Researcher: A tryptophan stands out in the middle of this site, on one of the target's strands between an arginine and a threonine. The target is a quercetin dioxygenase-like cupin family protein from Inhella, possibly just one domain of it, and the binder is a 64-residue minibinder.

Target sequence: MITNANQSSWALQTRQVVNHRVHQAQTLAVQSGRLWLTGAGRLDAPAQDFVLERGQTLRLEPGQSVLIEALQPSDFLLAESL

Starting design: HLPMTPEMEAFIEKLARKHPEKFREFMEESARLIIFPPGASDKEKIETIKYHIYKRYRDEYENQ

Backbone model:
């Protein structure tokens, strides 16, 4: 993981998982590979699944926790969204 | 956090009872694969591991 003031860079091997707590609005951007995102809503809302590939993004809102699983070797960014 | 639903808890309990050696292997595997948030409690880690096992193995062991 490589970070700077407003983004972090991640590289995951196949099957590796990040349990990510979102403390402020972020954009997840897939640079390469394929990610399977699952997560509970803030309350009892149903979890949503997303499969993201290179060039795709997803906005993450504060209060979410998400599991980010690599379906193949993947690189992605988490960047602050104001 | 990733709260477990009653359905997920029932699946985990059934898996642990019917396939205890496989369940232990899955717990250990998930613990190795998951990068937890800083400051996660042991309780939070166990819940995340169970959630991961459910989503990956539900279809394979649902009828056992």
């Amino acid at each position: 993981m490589i970070t700077n003031a407003n983004q972090s860079s991640w590289a995951l091997q196949t099957r590796q998982v990040v349990n990510h707590r979102v403390h402020q609005a972020q954009t997840l951007a897939v640079q390469s590979g394929r990610l399977w995102l699952t997560g509970a809503g803030r309350l009892d809302a149903p979890a949503q699944d997303f499969v993201l590939e290179r060039g795709q993004t997803l906005r993450l809102e504060p209060g979410q926790s998400v599991l980010i699983e690599a379906l193949q070797p993947s690189d992605f960014l988490l960047a602050e969204s104001l | 956090h990733l709260p477990m639903t009653p359905e997920m808890e029932a699946f985990i309990e059934k898996l642990a009872r019917k396939h205890p050696e496989k369940f232990r292997e899955f717990m250990e595997e998930s613990a190795r694969l998951i990068i937890f948030p800083p400051g996660a409690s042991d309780k939070e880690k166990i819940e995340t591991i169970k959630y991961h096992i459910y989503k990956r193995y539900r279809d394979e062991y649902e009828n056992q």

How do they fit together?

Modeller: Every structure and binding effect here is a computer prediction, with nothing measured. The end of the binder's second helix and the following loop pair with the target's strand at V17 and N19. The third helix lies across the target's L67, T38, E69 and that tryptophan, W36. Each mutant is compared with the working design, the best one so far.

Researcher: What does T48V/Y51F do in the third helix?

Modeller: The modelled interaction gets stronger. V48 gives up threonine's hydrogen bond to the target's N19 but still rests against it. F51 keeps tyrosine's contact with the target's L67 and adds T38. Both replacements remove a hydroxyl, which may suit a partly buried surface, though neither can be credited alone. Both enter the working design.

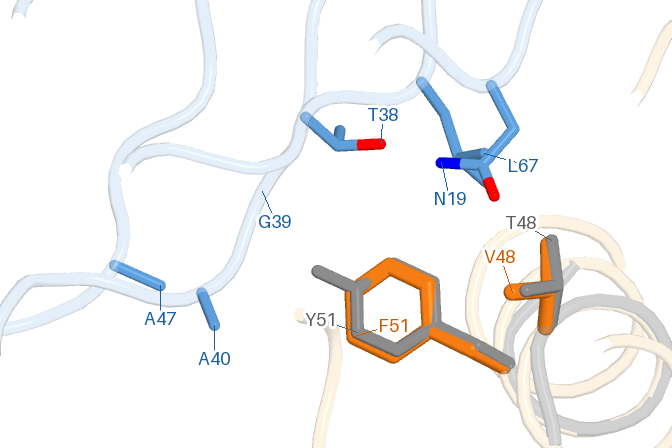
T48V/Y51F near the target's N19, T38 and L67, with old side chains in gray, new ones in orange and target residues in blue. Dashes in these pictures mark polar contacts in a single prediction; the discussion ignores those that don't recur across predictions.

Researcher: And H52Q, in the same helix?

Modeller: It scores above the working design and is carried forward. Histidine touched the target's V17 and L67 and hydrogen-bonded to E69. Glutamine keeps the L67 contact and the bond but leaves V17. A flexible amide may meet the carboxylate more comfortably than a rigid ring does.

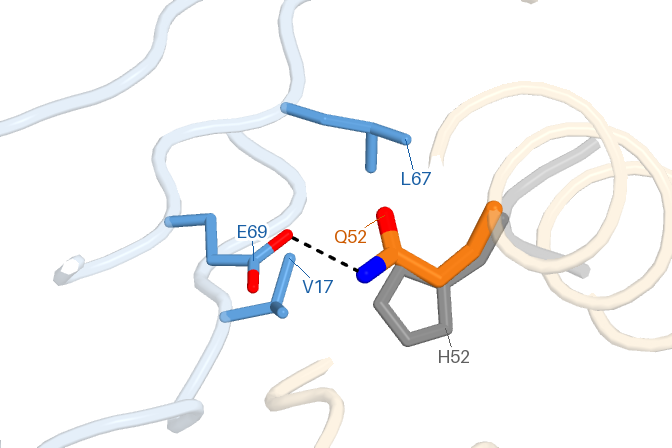
H52Q with the target's V17, L67 and E69.

Researcher: What about L33D/R56D?

Modeller: That mutant is predicted to bind far worse, and no reliable bound arrangement emerges. The binder's L33, in the second helix, lay against the target's R15 and paired its backbone with V17. Its R56, in the third, formed a salt bridge with the target's E69, despite lying near the positive R15. Losing a hydrophobic contact and putting an acid near E69 could both contribute.

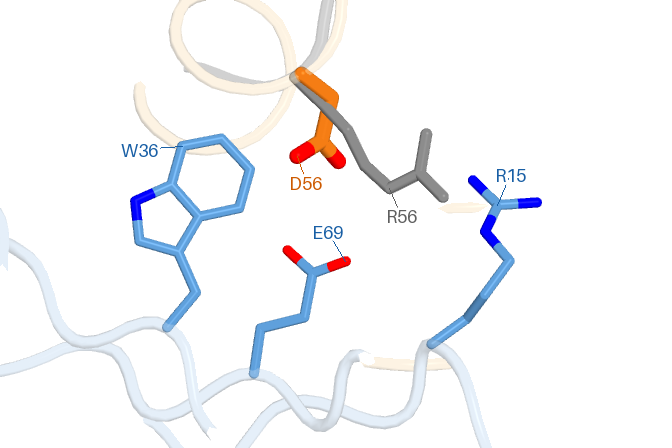
R56D, laid onto the earlier design's pose, with the target's R15, W36 and E69.

Researcher: How does I35M/K55L fare?

Modeller: The modelled interaction becomes much weaker. In the loop, M35 retains isoleucine's backbone bonds to the target's V17 and N19 and its contact with V18. On the third helix, K55 touched the target's W36, hydrogen-bonded to T38 and formed a salt bridge with E69, whereas leucine only leans on T38. That makes position 55 the likelier cause, though the replacements came together.

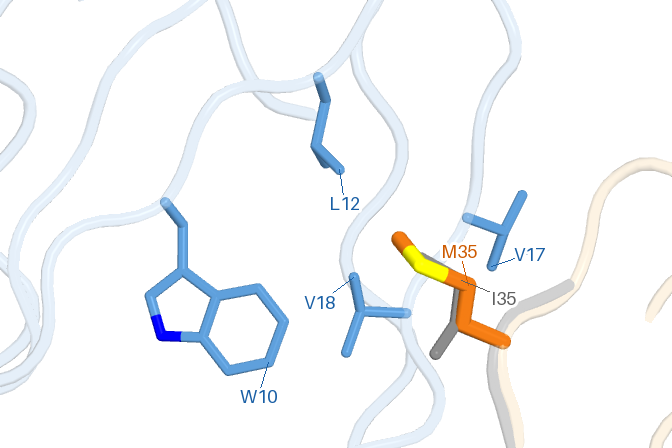
I35M with the target's W10, L12, V17 and V18.

Researcher: Does H1Q, at the binder's N-terminus, change anything?

Modeller: Predicted binding stays about the same. Histidine only grazed the target's S65, and glutamine grazes S65 and G63. Neither side chain appears to do much.

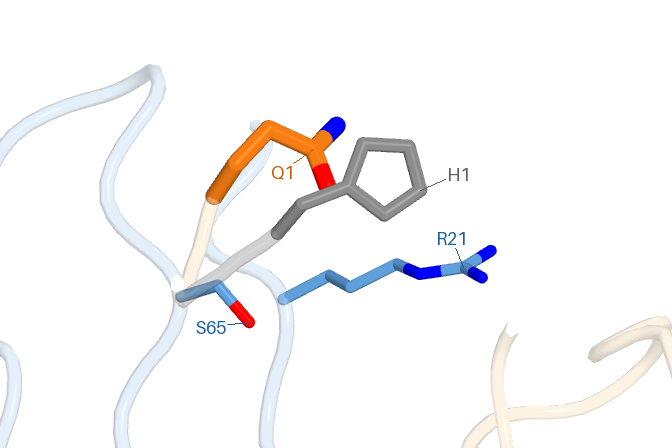
H1Q with the target's R21 and S65.

Researcher: And E44Q, in the third helix?

Modeller: It scores level with the working design, so E44 stays. The salt bridge to the target's R21 becomes a hydrogen bond. Either the neutral amide is an adequate partner or this pairing contributes little.

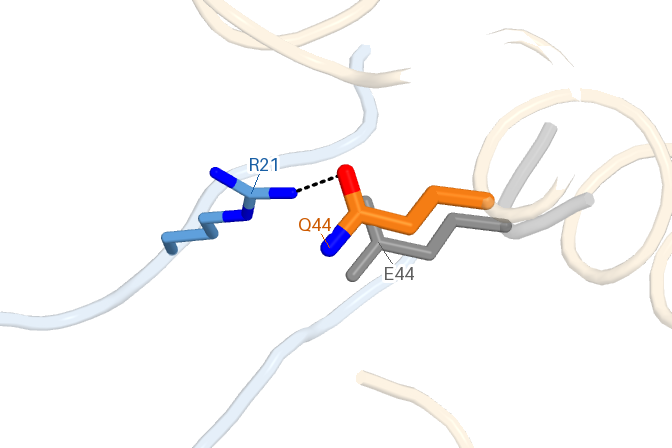
E44Q with the target's R21.

Researcher: What happens with I35F?

Modeller: The modelled interaction is essentially unchanged, and isoleucine stays. Phenylalanine preserves the backbone bonds and the contact with the target's V18, and also reaches W10, L12 and Q16. There is evidently room for a ring, but touching more residues brings no predicted gain.

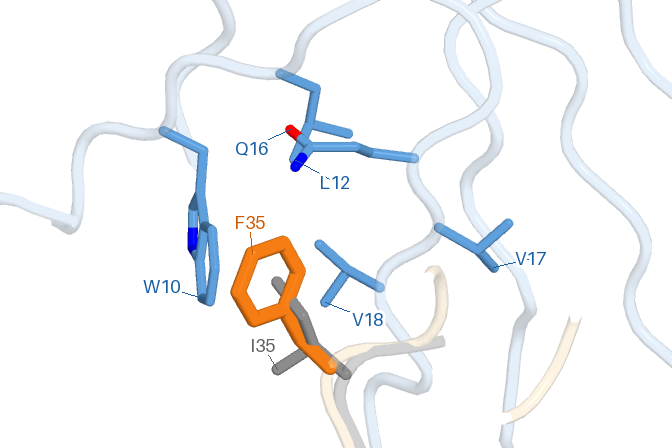
I35F with the target's W10, L12, Q16 and V18.

Researcher: What about A40D, in the binder's loop?

Modeller: It is predicted to bind worse. Alanine hardly reached the target's R21, while aspartate forms a salt bridge with it, and the binder's N-terminus gains contacts too. Those changes don't explain the loss. One possibility is that the charge costs more in shed water or loop strain than the bridge returns.

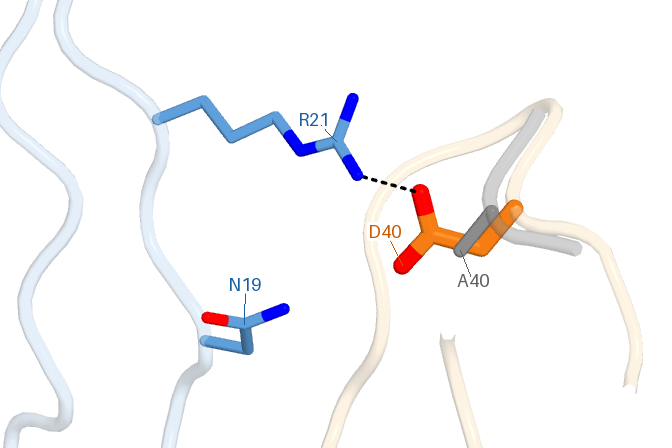
The binder's A40D with the target's N19 and R21.

Researcher: How about K55F?

Modeller: This mutant scores below the working design. Phenylalanine still covers the target's W36 and T38 and extends to its A47 and Q48, but cannot make lysine's hydrogen bond to T38 or salt bridge with E69. As with leucine, hydrophobic contact seems a poor substitute for that charged tip.

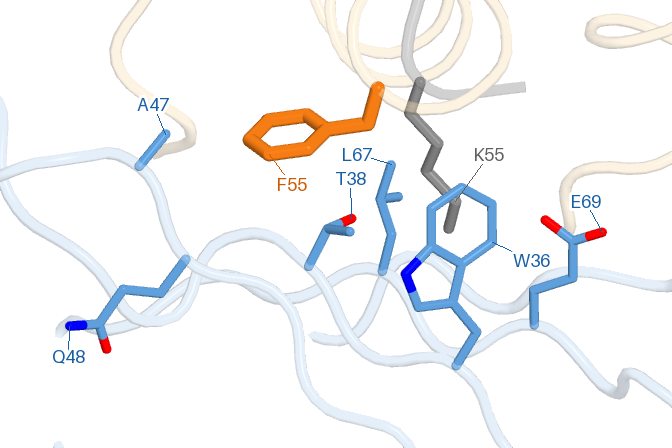
K55F with the target's W36, T38, A47, Q48 and E69.

Researcher: And H1V/P37M?

Modeller: The modelled interaction gets far weaker. V1 gains a backbone hydrogen bond to the target's S65, and M37 sits against the target's N19 and R21 just as proline did, so the contacts offer no explanation. Proline may hold the binder's loop in shape, but the pair doesn't isolate that effect.

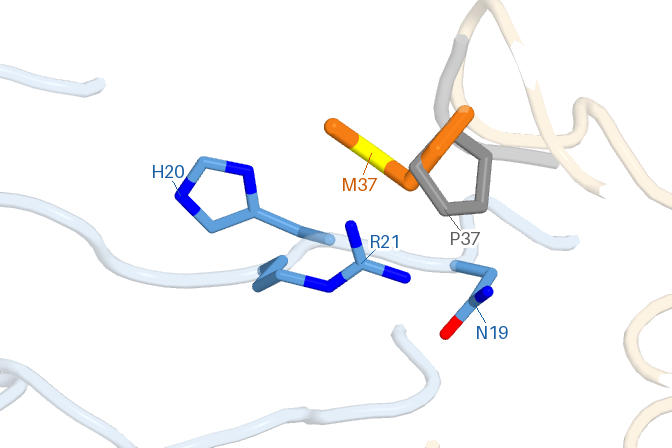
P37M with the target's N19, H20 and R21.

Researcher: What does L33F do?

Modeller: Binding is predicted to be worse. Phenylalanine keeps leucine's contact with the target's R15 and the backbone bond to V17, and adds Q16. No lost contact accounts for this, though a broad ring may fit less easily where the helix meets the strand.

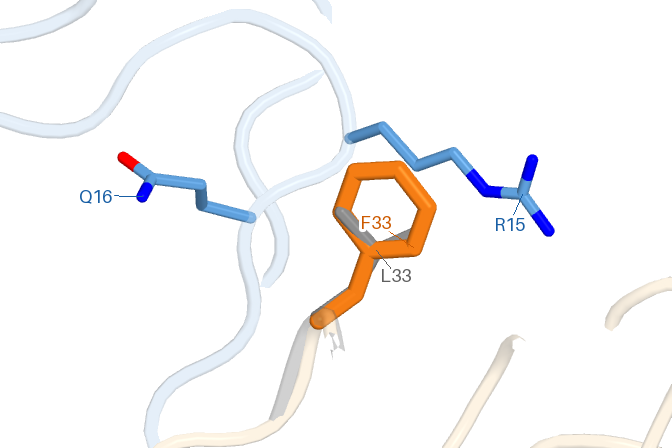
L33F with the target's R15 and Q16.

Researcher: What about F51H/Q52H?

Modeller: It scores below the working design. F51 lay on the target's L67, whereas the smaller, more polar histidine only brushes L67 and T38. H52 keeps the hydrogen bond to the target's E69 but trades L67 for V17. Histidine already did less well than glutamine there, so both replacements may contribute.

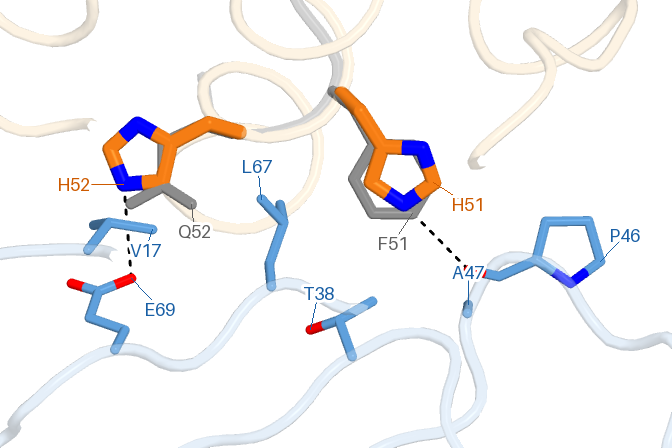
F51H/Q52H with the target's V17, T38, L67 and E69.

Researcher: And E29Q/L33Y, both in the second helix?

Modeller: The modelled interaction weakens. Q29 still touches the target's R15, but with a hydrogen bond in place of the salt bridge. Y33 retains leucine's contacts with the target's R15 and V17. Since a ring at 33 was unfavorable by itself, the loss can't be assigned to the missing charge.

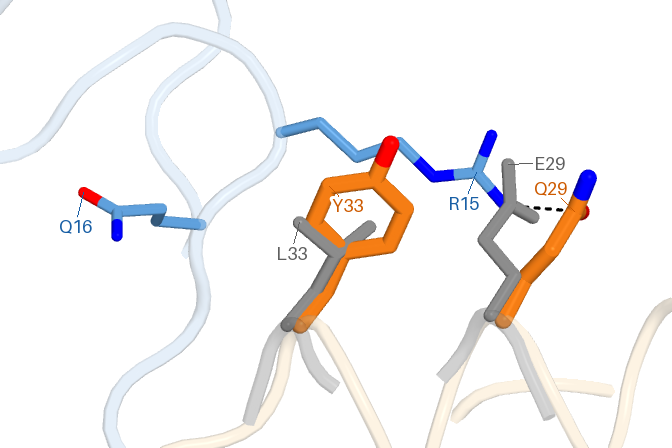
E29Q/L33Y with the target's R15 and Q16.

Researcher: How does E29R/I35P come out?

Modeller: It is predicted to bind much worse, with no dependable placement on the target. Arginine at 29 would face the target's R15 with a like charge where glutamate made a salt bridge. Proline at 35 has no backbone NH, so it cannot keep the full pairing with the target's V17 and N19. Either could be enough.

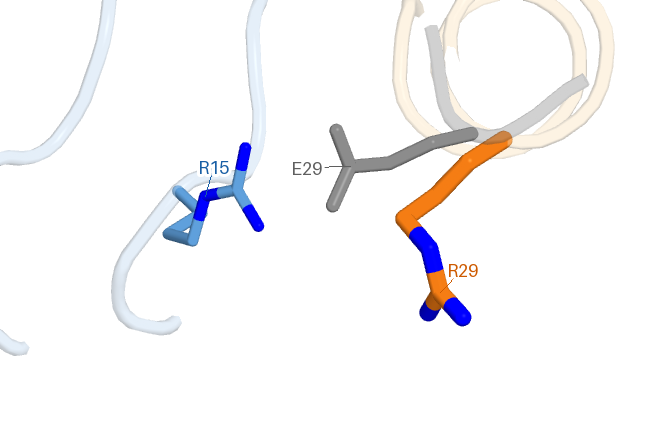
E29R, laid onto the earlier design's pose, with the target's R15.

Researcher: What about L33I/P38S?

Modeller: That pair scores below the working design. I33 keeps the backbone bond to the target's V17, but its side chain shifts from R15 to V17. In the binder's loop, S38 skims the target's R21 as proline did. Reduced packing on R15 or a looser loop could be responsible.

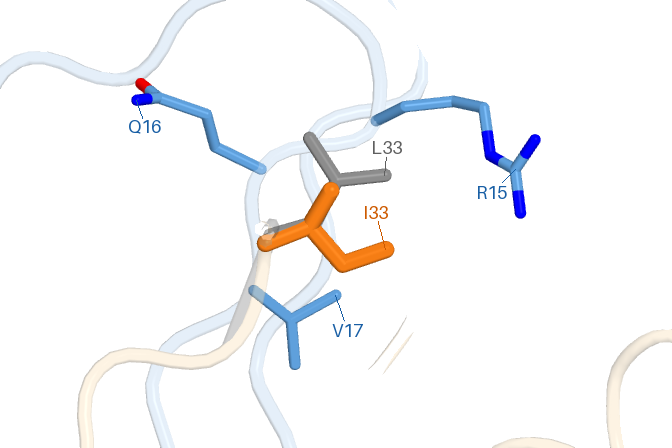
L33I with the target's R15, Q16 and V17.

Researcher: And V48L?

Modeller: The modelled interaction is much weaker. Leucine touches the target's N19 as valine did, but the binder's I35 loses its backbone bond to N19, and P37 comes away from both N19 and the target's R21. Contacts gained elsewhere don't compensate. The longer side chain probably wedges the loop off the strand, in a space that accommodates threonine or valine.

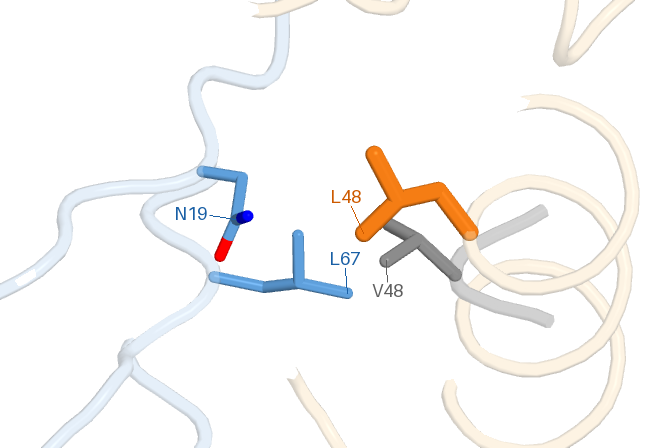
V48L with the target's N19 and L67.

Researcher: What does A40Y/E44T do?

Modeller: Predicted binding gets worse. Where the binder's alanine made little contact, Y40 lies against the target's R21 and hydrogen-bonds to N19. T44 loses glutamate's salt bridge with R21 and makes no lasting contact. The two effects can't be separated, but this is another larger residue at 40 that adds contacts in a mutant that does less well.

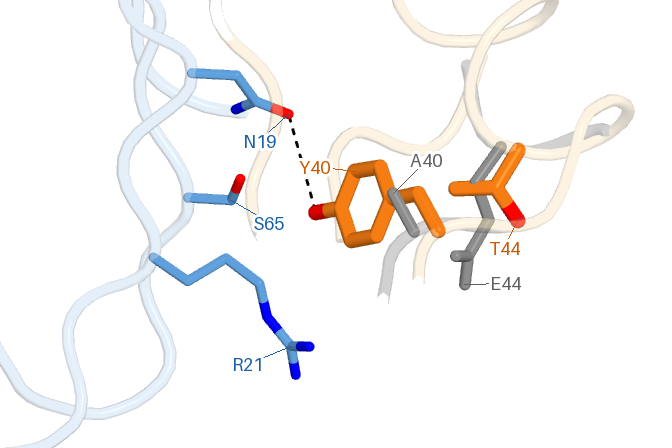
The binder's A40Y/E44T with the target's N19, R21 and S65.

Researcher: How about K55R?

Modeller: It scores above the working design and is kept. Arginine preserves lysine's contact with the target's W36, hydrogen bond to T38 and salt bridge with E69, and adds contact with L67. Elsewhere, the binder's L2 reaches the target's V66, and I35 reaches W10. The flat guanidinium group probably covers more surface while still supplying the charge that leucine and phenylalanine lacked.

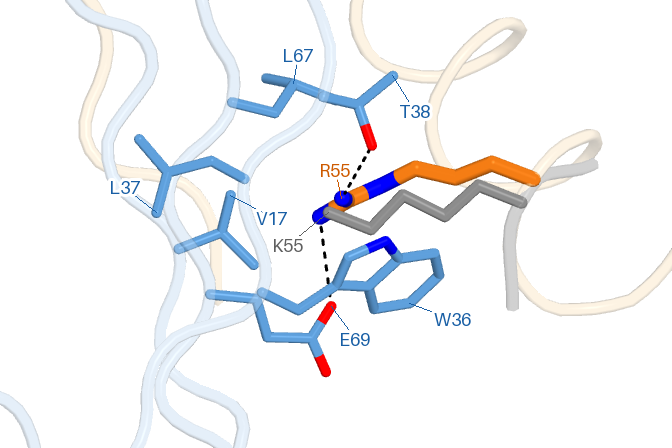
K55R with the target's W36, T38, L67 and E69.

Researcher: And E44A?

Modeller: The modelled interaction holds about steady, so E44 remains. Alanine has no stable contact with the target, and the binder's P37 also leaves the target's R21. Together with E44Q, this suggests the salt bridge is dispensable, and points toward Y40 in the earlier pair, although threonine at 44 could carry its own cost.

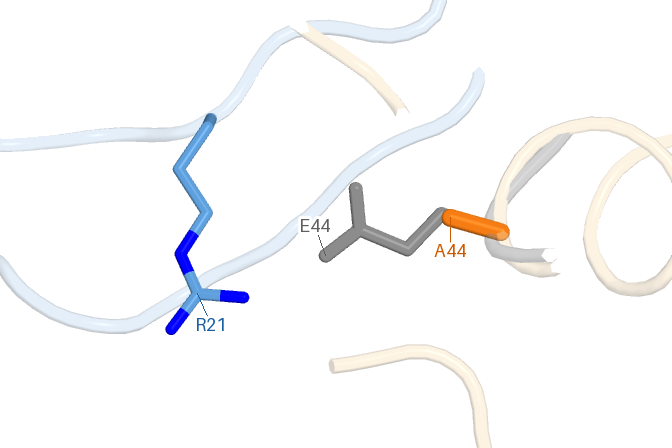
E44A with the target's R21.

Researcher: Which design is best overall?

Modeller: The one carrying T48V/Y51F/H52Q/K55R, all in the third helix. It is predicted to bind far better than the starting design, and its interface is modelled with confidence.

Final design: HLPMTPEMEAFIEKLARKHPEKFREFMEESARLIIFPPGASDKEKIEVIKFQIYRRYRDEYENQ

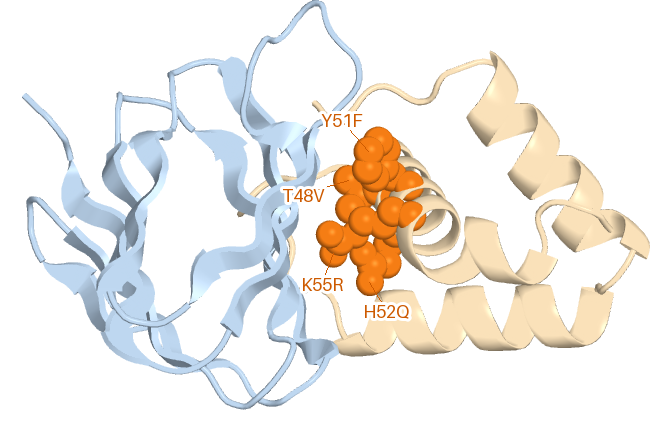
The whole final complex, with the target in pale blue, the binder in pale orange and side chains that differ from the start as orange spheres.

Researcher: So what does this target want from a binder?

Modeller: The predictions favor intact backbone pairing from binder positions 33 and 35 to the target's V17 and N19. Leucine does best among the residues tried at 33, while 35 accepts isoleucine or phenylalanine. On the third helix, they favor a compact valine at 48 against the target's N19, alongside phenylalanine at 51 near T38 and L67. Glutamine suits 52, bonding to the target's E69, and arginine suits 55, spanning W36, T38, L67 and E69.

The predictions also lean toward keeping the binder's E29 opposite the target's R15, R56 opposite E69, and the loop prolines at 37 and 38, though these changed only in pairs. Positions 1 and 44 look tolerant. The choices to avoid are leucine at 48, hydrophobic replacements at 55, rings at 33, larger residues at 40 and, on less direct evidence, proline at 35 or reversed charges at 29 and 56.